User: The target is a BON domain-containing protein from Chitinophagaceae.

Target sequence: MSSSDFDKHSEELQEKVRLSREAFEIATQLGMKLRTRFQIADLNVAATIQQELVITGRIKSETEREEIMQFLYTEMPGWHINLNLSSVQE

Starting antibody Fv, each chain numbered sequentially: VH: QVQLQQSGAELARPGASVKLSCKASGYIFTSGFIQWLKQRPGQGLEWIGAIYTYNGDTKFTQKFKDKATLTADKSSTTAYMQLSSLASEDSAVYYCARGYGLRPYLAYWGQGTTLTVSS VL: QAVVTQESALTTSPGETVTLTCRSSTGAVTEDHYANWVQEKPDHLFTGLIGGTSNRIPGVPARFSGSLIGDKAALIITGAQTEDEAIYFCALLYIGLWVFGGGTKLTVL

In silico complex, binder last:
Amino acid sequence: MSSSDFDKHSEELQEKVRLSREAFEIATQLGMKLRTRFQIADLNVAATIQQELVITGRIKSETEREEIMQFLYTEMPGWHINLNLSSVQE
Amino acid sequence: QVQLQQSGAELARPGASVKLSCKASGYIFTSGFIQWLKQRPGQGLEWIGAIYTYNGDTKFTQKFKDKATLTADKSSTTAYMQLSSLASEDSAVYYCARGYGLRPYLAYWGQGTTLTVSS
Amino acid sequence: QAVVTQESALTTSPGETVTLTCRSSTGAVTEDHYANWVQEKPDHLFTGLIGGTSNRIPGVPARFSGSLIGDKAALIITGAQTEDEAIYFCALLYIGLWVFGGGTKLTVL
């Protein structure tokens, strides 16, 4: 393995770490905004280095799901959104 | 460093199809979207659409949804745009672009591919 | 069907500060439009400068900055250089779709 190959591998690892930190910050910020704006029980917000948001929790109605999705489109442009909310009235 | 290397110039006849490529390197290919744009001589830029390279989901403007097909190949880290039923108005320079990190900015651009459609 | 409008051309001199603007036909430009500024140099060389109104892309010289001024997005070049002679496009985001302005040709004499 040349020193050039070692340097490329190290740069890729550093980039994954940087992206993971950015994803964590984004998920944390979005979680706070969602808790302020909506009533979602057991809310969990995860963000991936693939620019995917995975949001889980429980809501009172499907009307609220539509409102949350619209908010996410406005707040998180350019992200692939995976919204997994269940209604407590099921 | 992020690089987007596009395929070479194309000359096509009306009614034909062409497939343009965008080879990505220097970042995690499955992170985010590859955007596609069109620039005609003396005119501004038009956003065509984007592909989420992780799973192949696509978005298009209404104008291009029946004109363009976007695909991606993870193993070669290459995105493709196929343009069908070519007409003179399809003559343009086409770009691929992507964001910075996890931000949906128009940060890094390919060098463009010139398409000429002539009778 | 939003229209994004930019000055068609501006002239400045080395060392001067120049401001390019970007207007939306739908009303005031806000942070939710995620204004982007992109530079085009000869032979179709495109480089992103600013994203999300004010965030400088890494490697972009500090003389480039972005903000909202009044109802418009702005690109500010503080202390213009001769190599800054280029076409500058702004792009605004409308519910997942990018719309570009017509571009501003900046001449540095």
């Amino acid at each position: 393995m040349s020193s050039s190959d070692f340097d490329k591998h190290s740069e890729e690892l550093q980039e994954k770490v940087r992206l993971s930190r950015e994803a964590f910050e984004i998920a944390t910020q979005l979680g706070m905004k969602l808790r302020t704006r909506f009533q979602i029980a057991d809310l969990n917000v995860a963000a991936t280095i693939q620019q995917e948001l995975v949001i889980t929790g429980r809501i009172k109605s499907e009307t609220e799901r539509e409102e949350i999705m619209q908010f996410l489109y406005t707040e998180m442009p350019g992200w692939h959104i995976n919204l997994n909310l269940s209604s407590v009235q099921e | 460093q992020v690089q987007l290397q596009q395929s070479g110039a194309e000359l096509a006849r009306p009614g034909a199809s062409v497939k343009l490529s965008c080879k990505a390197s220097g970042y995690i290919f499955t992170s985010g979207f590859i955007q596609w744009l069109k620039q005609r001589p003396g005119q501004g830029l038009e956003w065509i659409g984007a592909i989420y390279t992780y799973n192949g989901d696509t978005k298009f403007t209404q104008k291009f949804k029946d004109k363009a097909t976007l695909t991606a190949d993870k193993s070669s880290t290459t995105a493709y745009m196929q343009l069908s039923s070519l007409a003179s108005e399809d003559s343009a320079v086409y770009y691929c672009a992507r964001g910075y990190g996890l931000r949906p900015y128009l940060a890094y651009w390919g060098q463009g591919t010139t398409l000429t459609v002539s009778s | 069907q939003a229209v994004v409008t930019q000055e068609s051309a501006l002239t400045t001199s080395p060392g001067e500060t120049v401001t390019l603007t970007c207007r939306s036909s739908t009303g005031a430009v806000t942070e939710d439009h995620y204004a982007n500024w992109v530079q085009e140099k000869p032979d179709h060389l495109f480089t992103g400068l600013i994203g999300g109104t004010s965030n400088r892309i890494p490697g972009v010289p500090a003389r480039f900055s972005g903000s909202l001024i009044g109802d418009k997005a702005a690109l500010i070049i503080t202390g213009a250089q001769t190599e800054d002679e280029a076409i500058y496009f702004c792009a605004l985001l409308y519910i997942g779709l990018w719309v570009f302005g017509g571009g501003t040709k900046l001449t540095v004499l």

All structures and binding effects discussed here are computed, not measured.

Is heavy G32→P/Y52→F predicted to bind better or worse than the starting baseline?

Reply: Neither; about the same, so the baseline stays. In CDR-H1, heavy G32 makes a backbone hydrogen bond with target Q50, whereas proline lies against Q51. In CDR-H2, phenylalanine keeps the tyrosine's contact with target H80 and reaches G78, but loses its hydrogen bond to the Q50 backbone. The pose shifts, and new packing may offset the lost bonds.

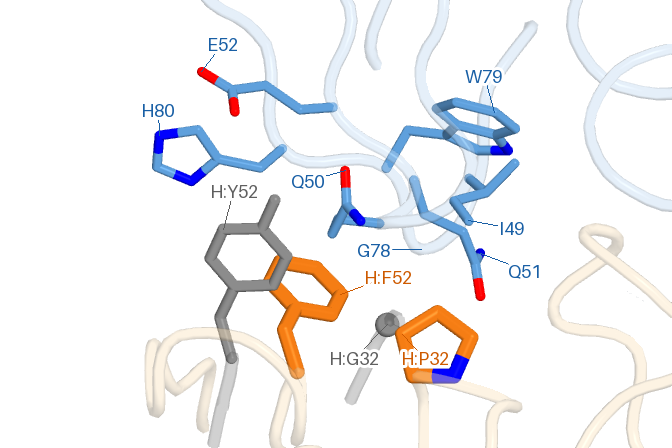
Heavy Y52→F/G32→P near target Q50, Q51 and H80, with old side chains gray, new ones orange and target residues blue. Throughout, dashed lines are the polar contacts of just the one model drawn; the text follows the consensus of the predictions, so the two can differ.

User: Is heavy G32→H with light Y34→F a predicted improvement?

Reply: Yes, an improvement, and it becomes the baseline. The histidine gives up glycine's bond to target Q50 and only grazes L19 and Q51. In CDR-L1, phenylalanine stays against target P77 but lacks the hydroxyl that bonded to the E75 backbone. Heavy F33 and D57 gain packing against target Q51 and H80, respectively. That may outweigh the lost bonds, though neither mutation can be credited alone.

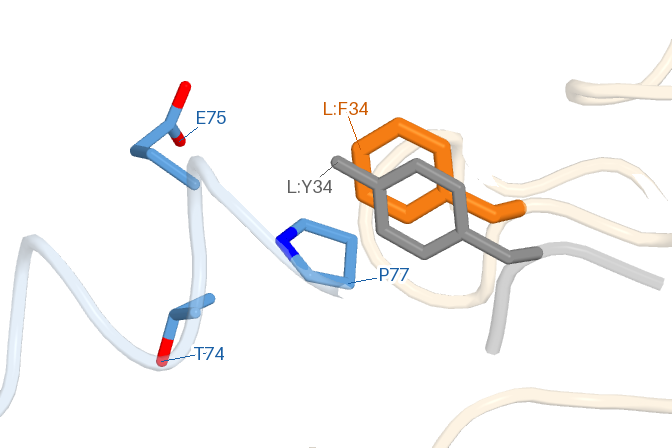
Light Y34→F beside target T74, E75 and P77.

User: Is heavy I28→F/F33→D favourable for binding?

Reply: No, it is predicted to be unfavourable. In CDR-H1, the new ring at 28 adds target E12 to the existing K16 contact. But heavy F33 covers target Q51, G78 and W79 and bonds to Q51 through its backbone, while aspartate merely brushes Q51. Replacing that broad ring with a small charged group probably costs more than position 28 gains.

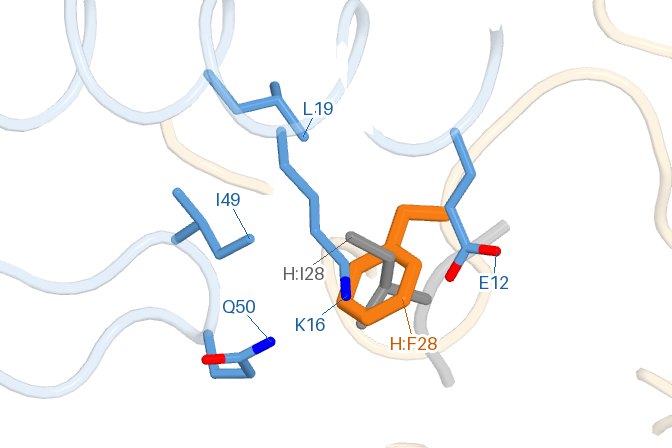
Heavy I28→F near target E12, K16 and L19.

User: Would heavy N55→A/L102→I bind better or worse?

Reply: Far worse, by prediction, with no reliable binding pose. Heavy N55 in CDR-H2 hardly reaches target H80, but heavy L102 in CDR-H3 nestles among target L19, E22, A23, I49, Q51 and W79. Isoleucine is equally hydrophobic but branches nearer the backbone, so a shape mismatch is the likelier cause.

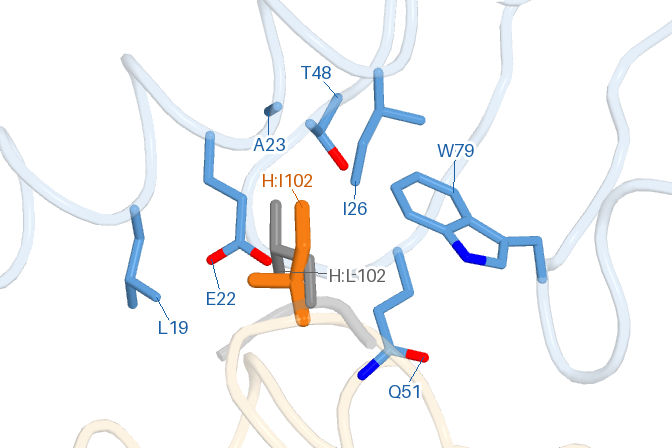
Heavy L102→I among target L19, E22, A23 and W79.

User: Does heavy S31→L with light L93→E improve on the baseline?

Reply: No, a predicted step backward. Heavy S31 in CDR-H1 hydrogen-bonds to the target I49 backbone; leucine instead rests against L19, I49 and Q50. In CDR-L3, glutamate keeps the contact with target P77 but puts a charge beside that nonpolar ring. The pose moves, and either mutation could be responsible.

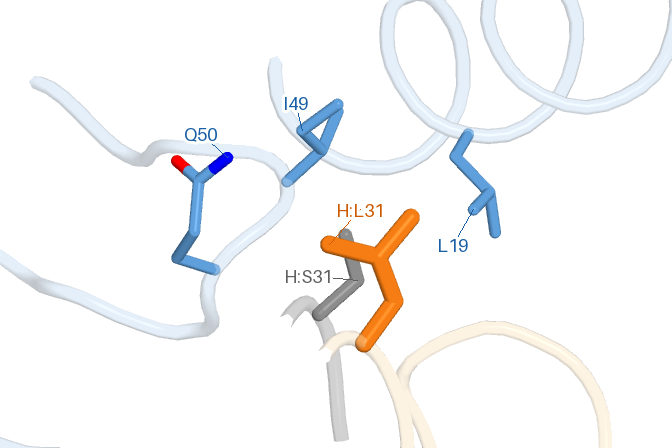
Heavy S31→L near target L19, I49 and Q50.

User: Is heavy L102→E with light D32→E a favourable change?

Reply: No, strongly unfavourable: the prediction finds no dependable pose. Glutamate at heavy 102 would bury a charge in a largely hydrophobic pocket, close to target E22. Light D32 in CDR-L1 touches target T74 near the like-charged E75, and glutamate would preserve that repulsion.

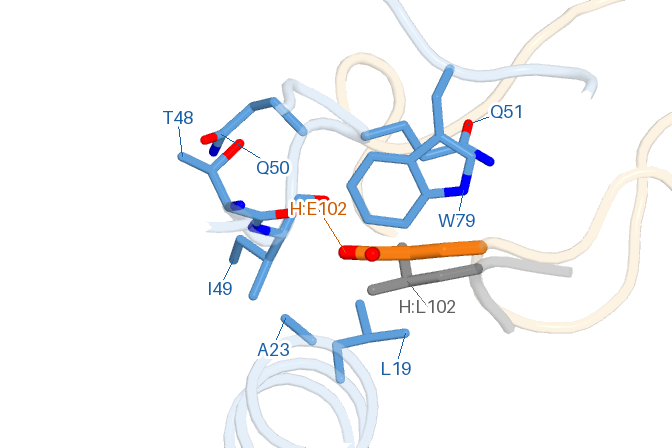
Heavy L102→E overlaid on the baseline pose, near target L19, A23 and W79.

User: Is heavy S31→L/Y54→F/R103→S better or worse?

Reply: Much worse in the prediction, and its placement is uncertain. It removes heavy S31's hydrogen bond and the salt bridge from heavy R103, in CDR-H3, to target E22. Heavy Y54 in CDR-H2 lies against target Q50, as phenylalanine plausibly could, so the lost polar links seem more important.

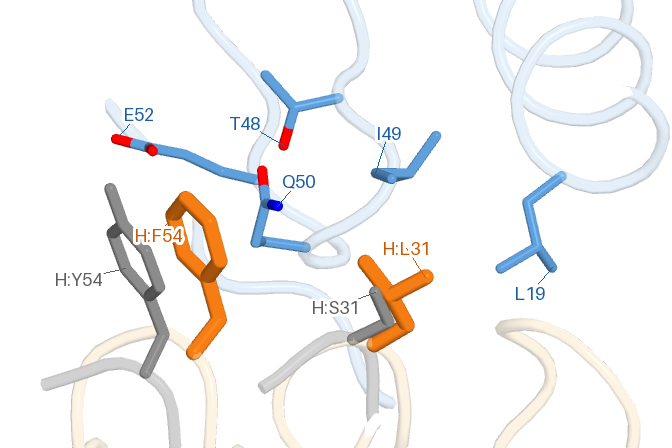
Heavy S31→L/Y54→F overlaid on the baseline pose, near target I49 and Q50.

User: Is heavy T30→E/S31→I/Y52→M an improvement?

Reply: No, a large predicted step backward, without a trustworthy pose. Heavy T30 in CDR-H1 only skims target Q50. The other two mutations remove hydroxyls suited to bonding with the target backbone at I49 and Q50, along with the ring against H80. Those losses may add up.

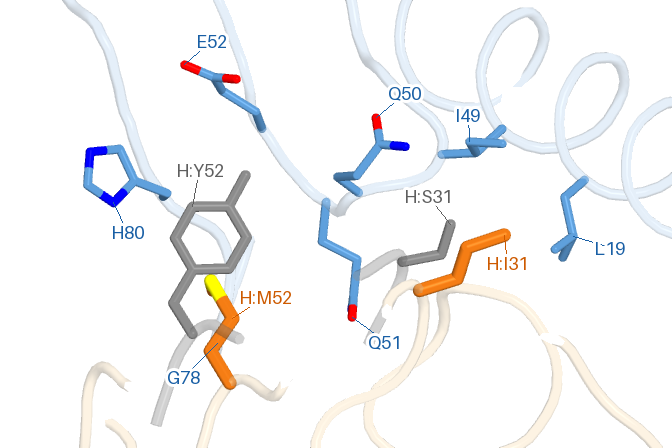
Heavy S31→I/Y52→M near target I49, Q50 and H80.

User: Is heavy I34→M with light L93→S favourable?

Reply: Yes, it is predicted to be favourable and is carried forward. Heavy 34 in CDR-H1 has no consistent target contact either way, and serine touches target P77 less than leucine does. The gains lie elsewhere: heavy F33 reaches target H80, heavy R103 meets I26, and light F34 meets E75. The loops may settle better, but the mutated residues' own contacts don't explain the result.

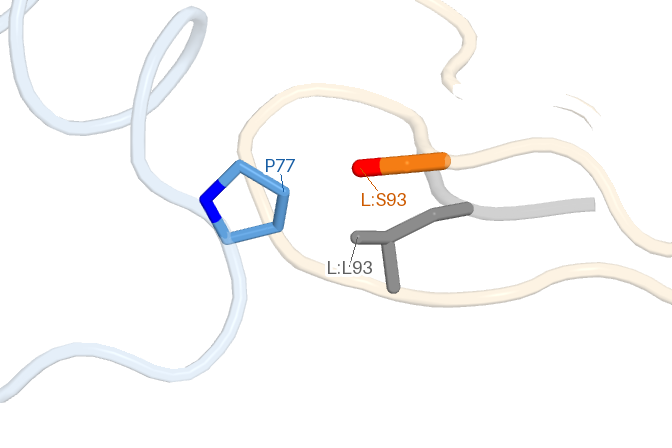
Light L93→S beside target P77.

User: Would heavy Y52→N/L102→R bind better or worse than this new baseline?

Reply: Far worse, according to the prediction, which cannot place it with confidence. Asparagine lacks the ring that spans target Q50 and H80. Arginine might seem a partner for target E22, but is probably too long and polar for leucine's pocket.

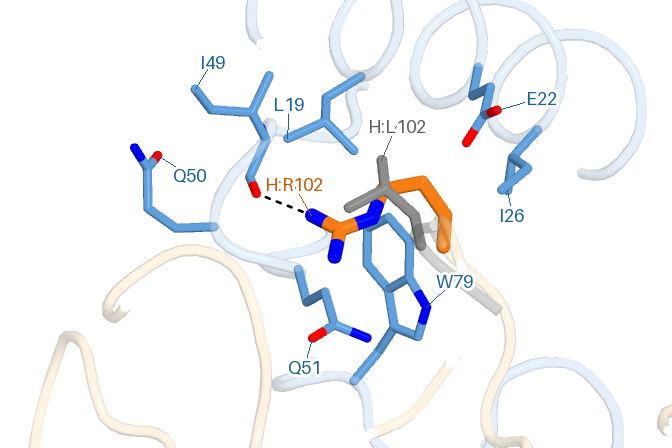
Heavy L102→R among target L19, E22, I26 and W79.

User: Does heavy L102→S/R103→E improve matters?

Reply: No, it is a major predicted setback, and no convincing pose emerges. Serine would leave the hydrophobic pocket mostly empty. Glutamate replaces the arginine that pairs with target E22 and leans on I26, probably turning attraction into repulsion.

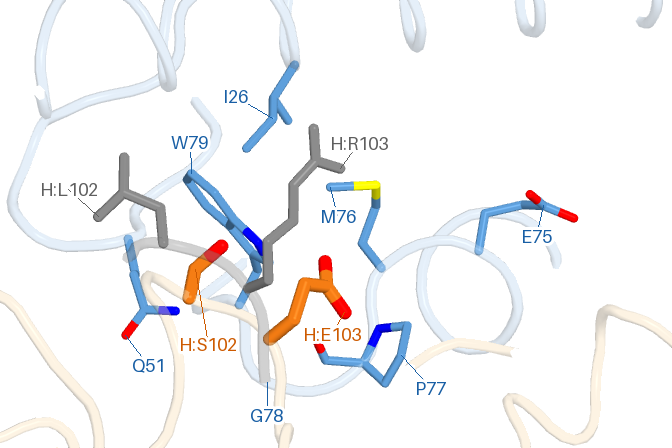
Heavy L102→S/R103→E overlaid on the baseline pose, near target I26, Q51 and W79.

User: Is heavy Y54→R with light F34→Y favourable?

Reply: No, it is computed to be unfavourable. Arginine keeps the target Q50 contact and adds a salt bridge to E52, while tyrosine restores the hydrogen bond to the E75 backbone. Heavy F33 loses its packing against target Q51. The new polar bonds may not repay the cost of shedding water.

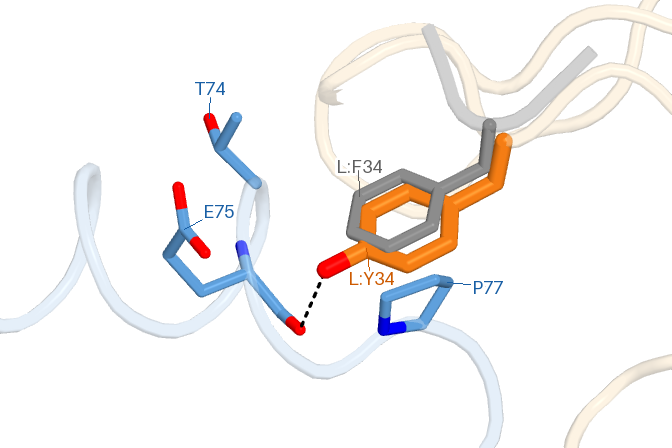
Light F34→Y beside target T74, E75 and P77.

User: Is heavy F33→T/P104→V better or worse?

Reply: It is predicted to be far worse, with no well-defined pose. Threonine is too small to reproduce heavy F33's coverage of target Q51, G78, W79 and H80. Heavy P104 sits against target P77 and G78, and valine may also lose the constraint that proline puts on CDR-H3.

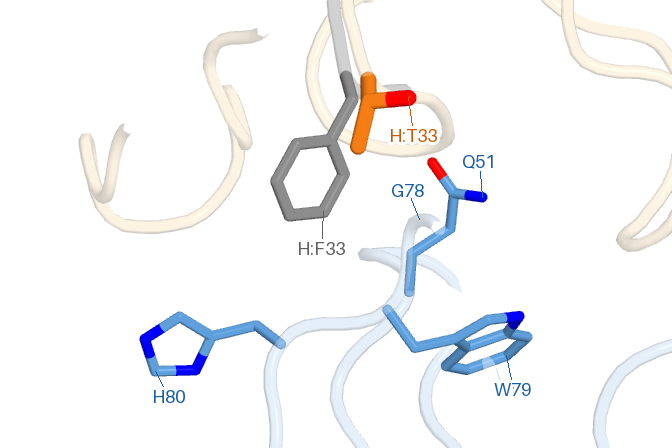
Heavy F33→T overlaid on the baseline pose, near target Q51, G78, W79 and H80.

User: Is light F34→Y/W98→Y an improvement?

Reply: No, a step backward in the prediction. Tyrosine at 34 again bonds to the target E75 backbone. In CDR-L3, light W98 lies against target P77, but the smaller tyrosine makes no lasting contact. That lost packing may matter, although both returns to light Y34 also accompany a decline.

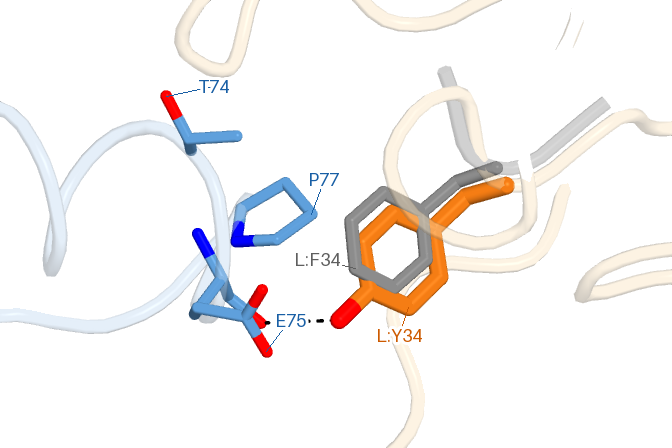
Light F34→Y near target E75 and P77.

User: Is heavy Y54→D/N55→Y with light I95→M favourable?

Reply: Yes, favourable by prediction, and it becomes the baseline. Aspartate keeps the target Q50 contact. Where asparagine only grazed target H80, heavy Y55 lies across Q50, E52 and H80 and bonds to the Q50 backbone. Heavy Y52 moves its bonding from Q50 to the G78 and W79 backbone, though heavy F33 loses W79 and H80. In CDR-L3, methionine adds target Q70 to isoleucine's Y73 contact. The wider coverage plausibly helps, but no mutation is isolated.

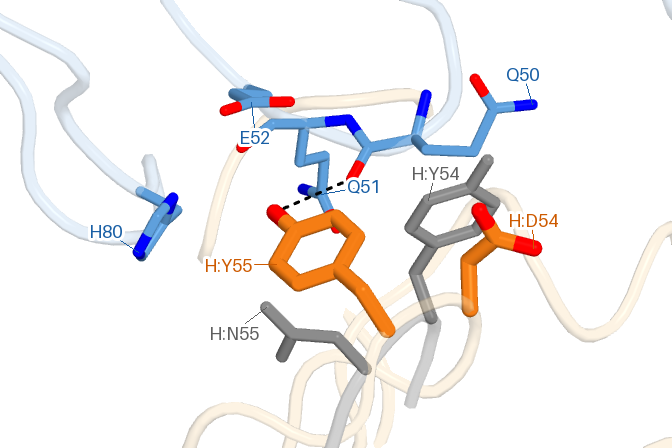
Heavy N55→Y/Y54→D near target Q50, E52 and H80.

User: Would heavy D54→W/P104→E with light D32→Y bind better or worse?

Reply: Much worse, the prediction says. Tryptophan still just contacts target Q50, and light Y32 replaces the repulsion with target E75 by a hydrogen bond. However, glutamate has little of proline's contact with target P77 and G78, and heavy Y52 shifts its bonds from G78 and W79 to Q50 and Q51. A weakened hold on that target loop may dominate.

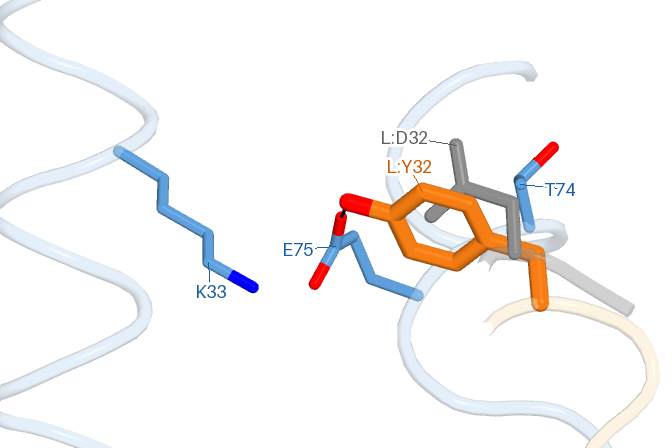
Light D32→Y near target T74 and E75.

User: Does heavy F33→W/Y52→W with light M95→I improve on the baseline?

Reply: No, it is a large predicted step backward. Heavy W33 bonds to the target G78 backbone, but the bond to Q51 goes. Heavy W52 touches only Q50, giving up tyrosine's backbone bonds to G78, W79 and H80. Light I95 loses target Q70, and heavy S31 loses its bond to I49. The larger rings probably crowd the site.

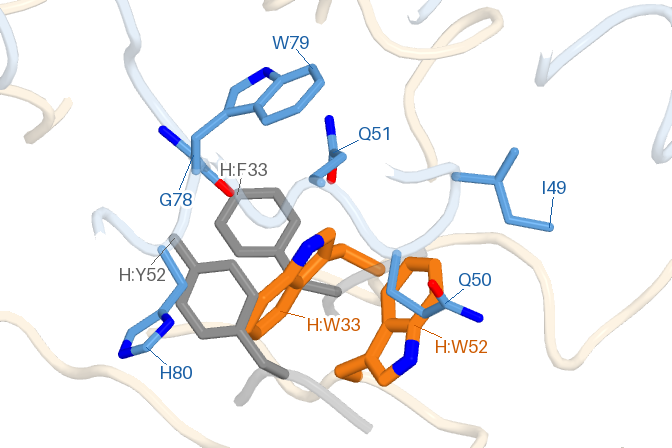
Heavy Y52→W/F33→W near target Q50, G78 and H80.

User: Is heavy Y55→R/D57→L with light F34→V favourable?

Reply: No, it is predicted to be strongly unfavourable. Arginine gains a salt bridge to target E52 but loses tyrosine's broad packing and Q50 bond. In CDR-H2, leucine touches target H80 without aspartate's hydrogen bond, and light V34 keeps P77 but loses E75. One ion pair apparently cannot cover these losses.

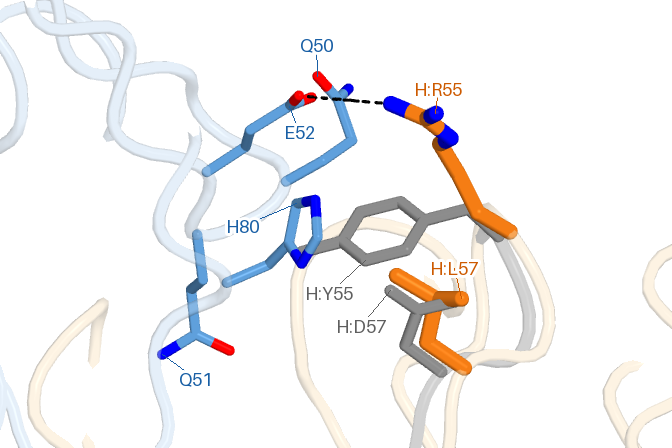
Heavy Y55→R/D57→L near target Q50, E52 and H80.

User: Which design is best overall, and what does this target want?

Reply: The best carries heavy G32→H/I34→M/Y54→D/N55→Y and light Y34→F/L93→S/I95→M. It is predicted to bind far better than the start, with a confidently modelled interface.

Final sequence: VH: QVQLQQSGAELARPGASVKLSCKASGYIFTSHFMQWLKQRPGQGLEWIGAIYTDYGDTKFTQKFKDKATLTADKSSTTAYMQLSSLASEDSAVYYCARGYGLRPYLAYWGQGTTLTVSS VL: QAVVTQESALTTSPGETVTLTCRSSTGAVTEDHFANWVQEKPDHLFTGLIGGTSNRIPGVPARFSGSLIGDKAALIITGAQTEDEAIYFCALSYMGLWVFGGGTKLTVL

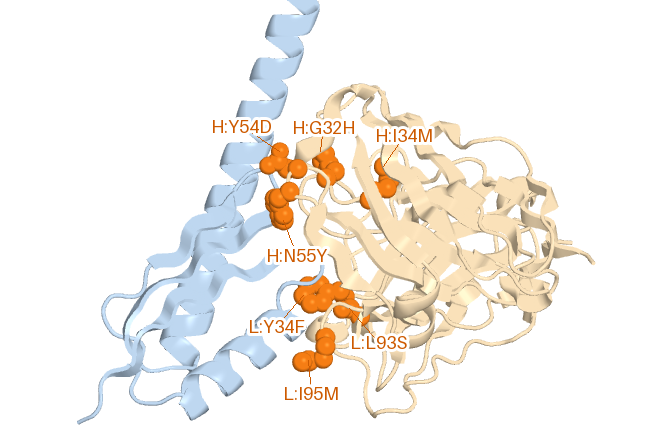
The final complex, with the target pale blue, the binder pale orange and side chains that differ from the start as orange spheres.

The predictions favor leucine at heavy 102, in the pocket around target L19, A23, I49 and W79, with heavy R103 paired to E22. Along target I49 to E52 and G78 to H80, they favor a small hydrogen-bonding residue at heavy 31, phenylalanine at heavy 33, tyrosines at heavy 52 and 55, and aspartate at heavy 57. Around target P77, they favor heavy P104 and the rings of light F34 and W98, with light M95 reaching Q70 and Y73.

Since the mutations come in groups, these preferences are inferences. They argue against changing the shape or polarity of heavy 102, shrinking or enlarging heavy F33, placing acids beside target P77, and trading aromatic packing for a salt bridge to E52.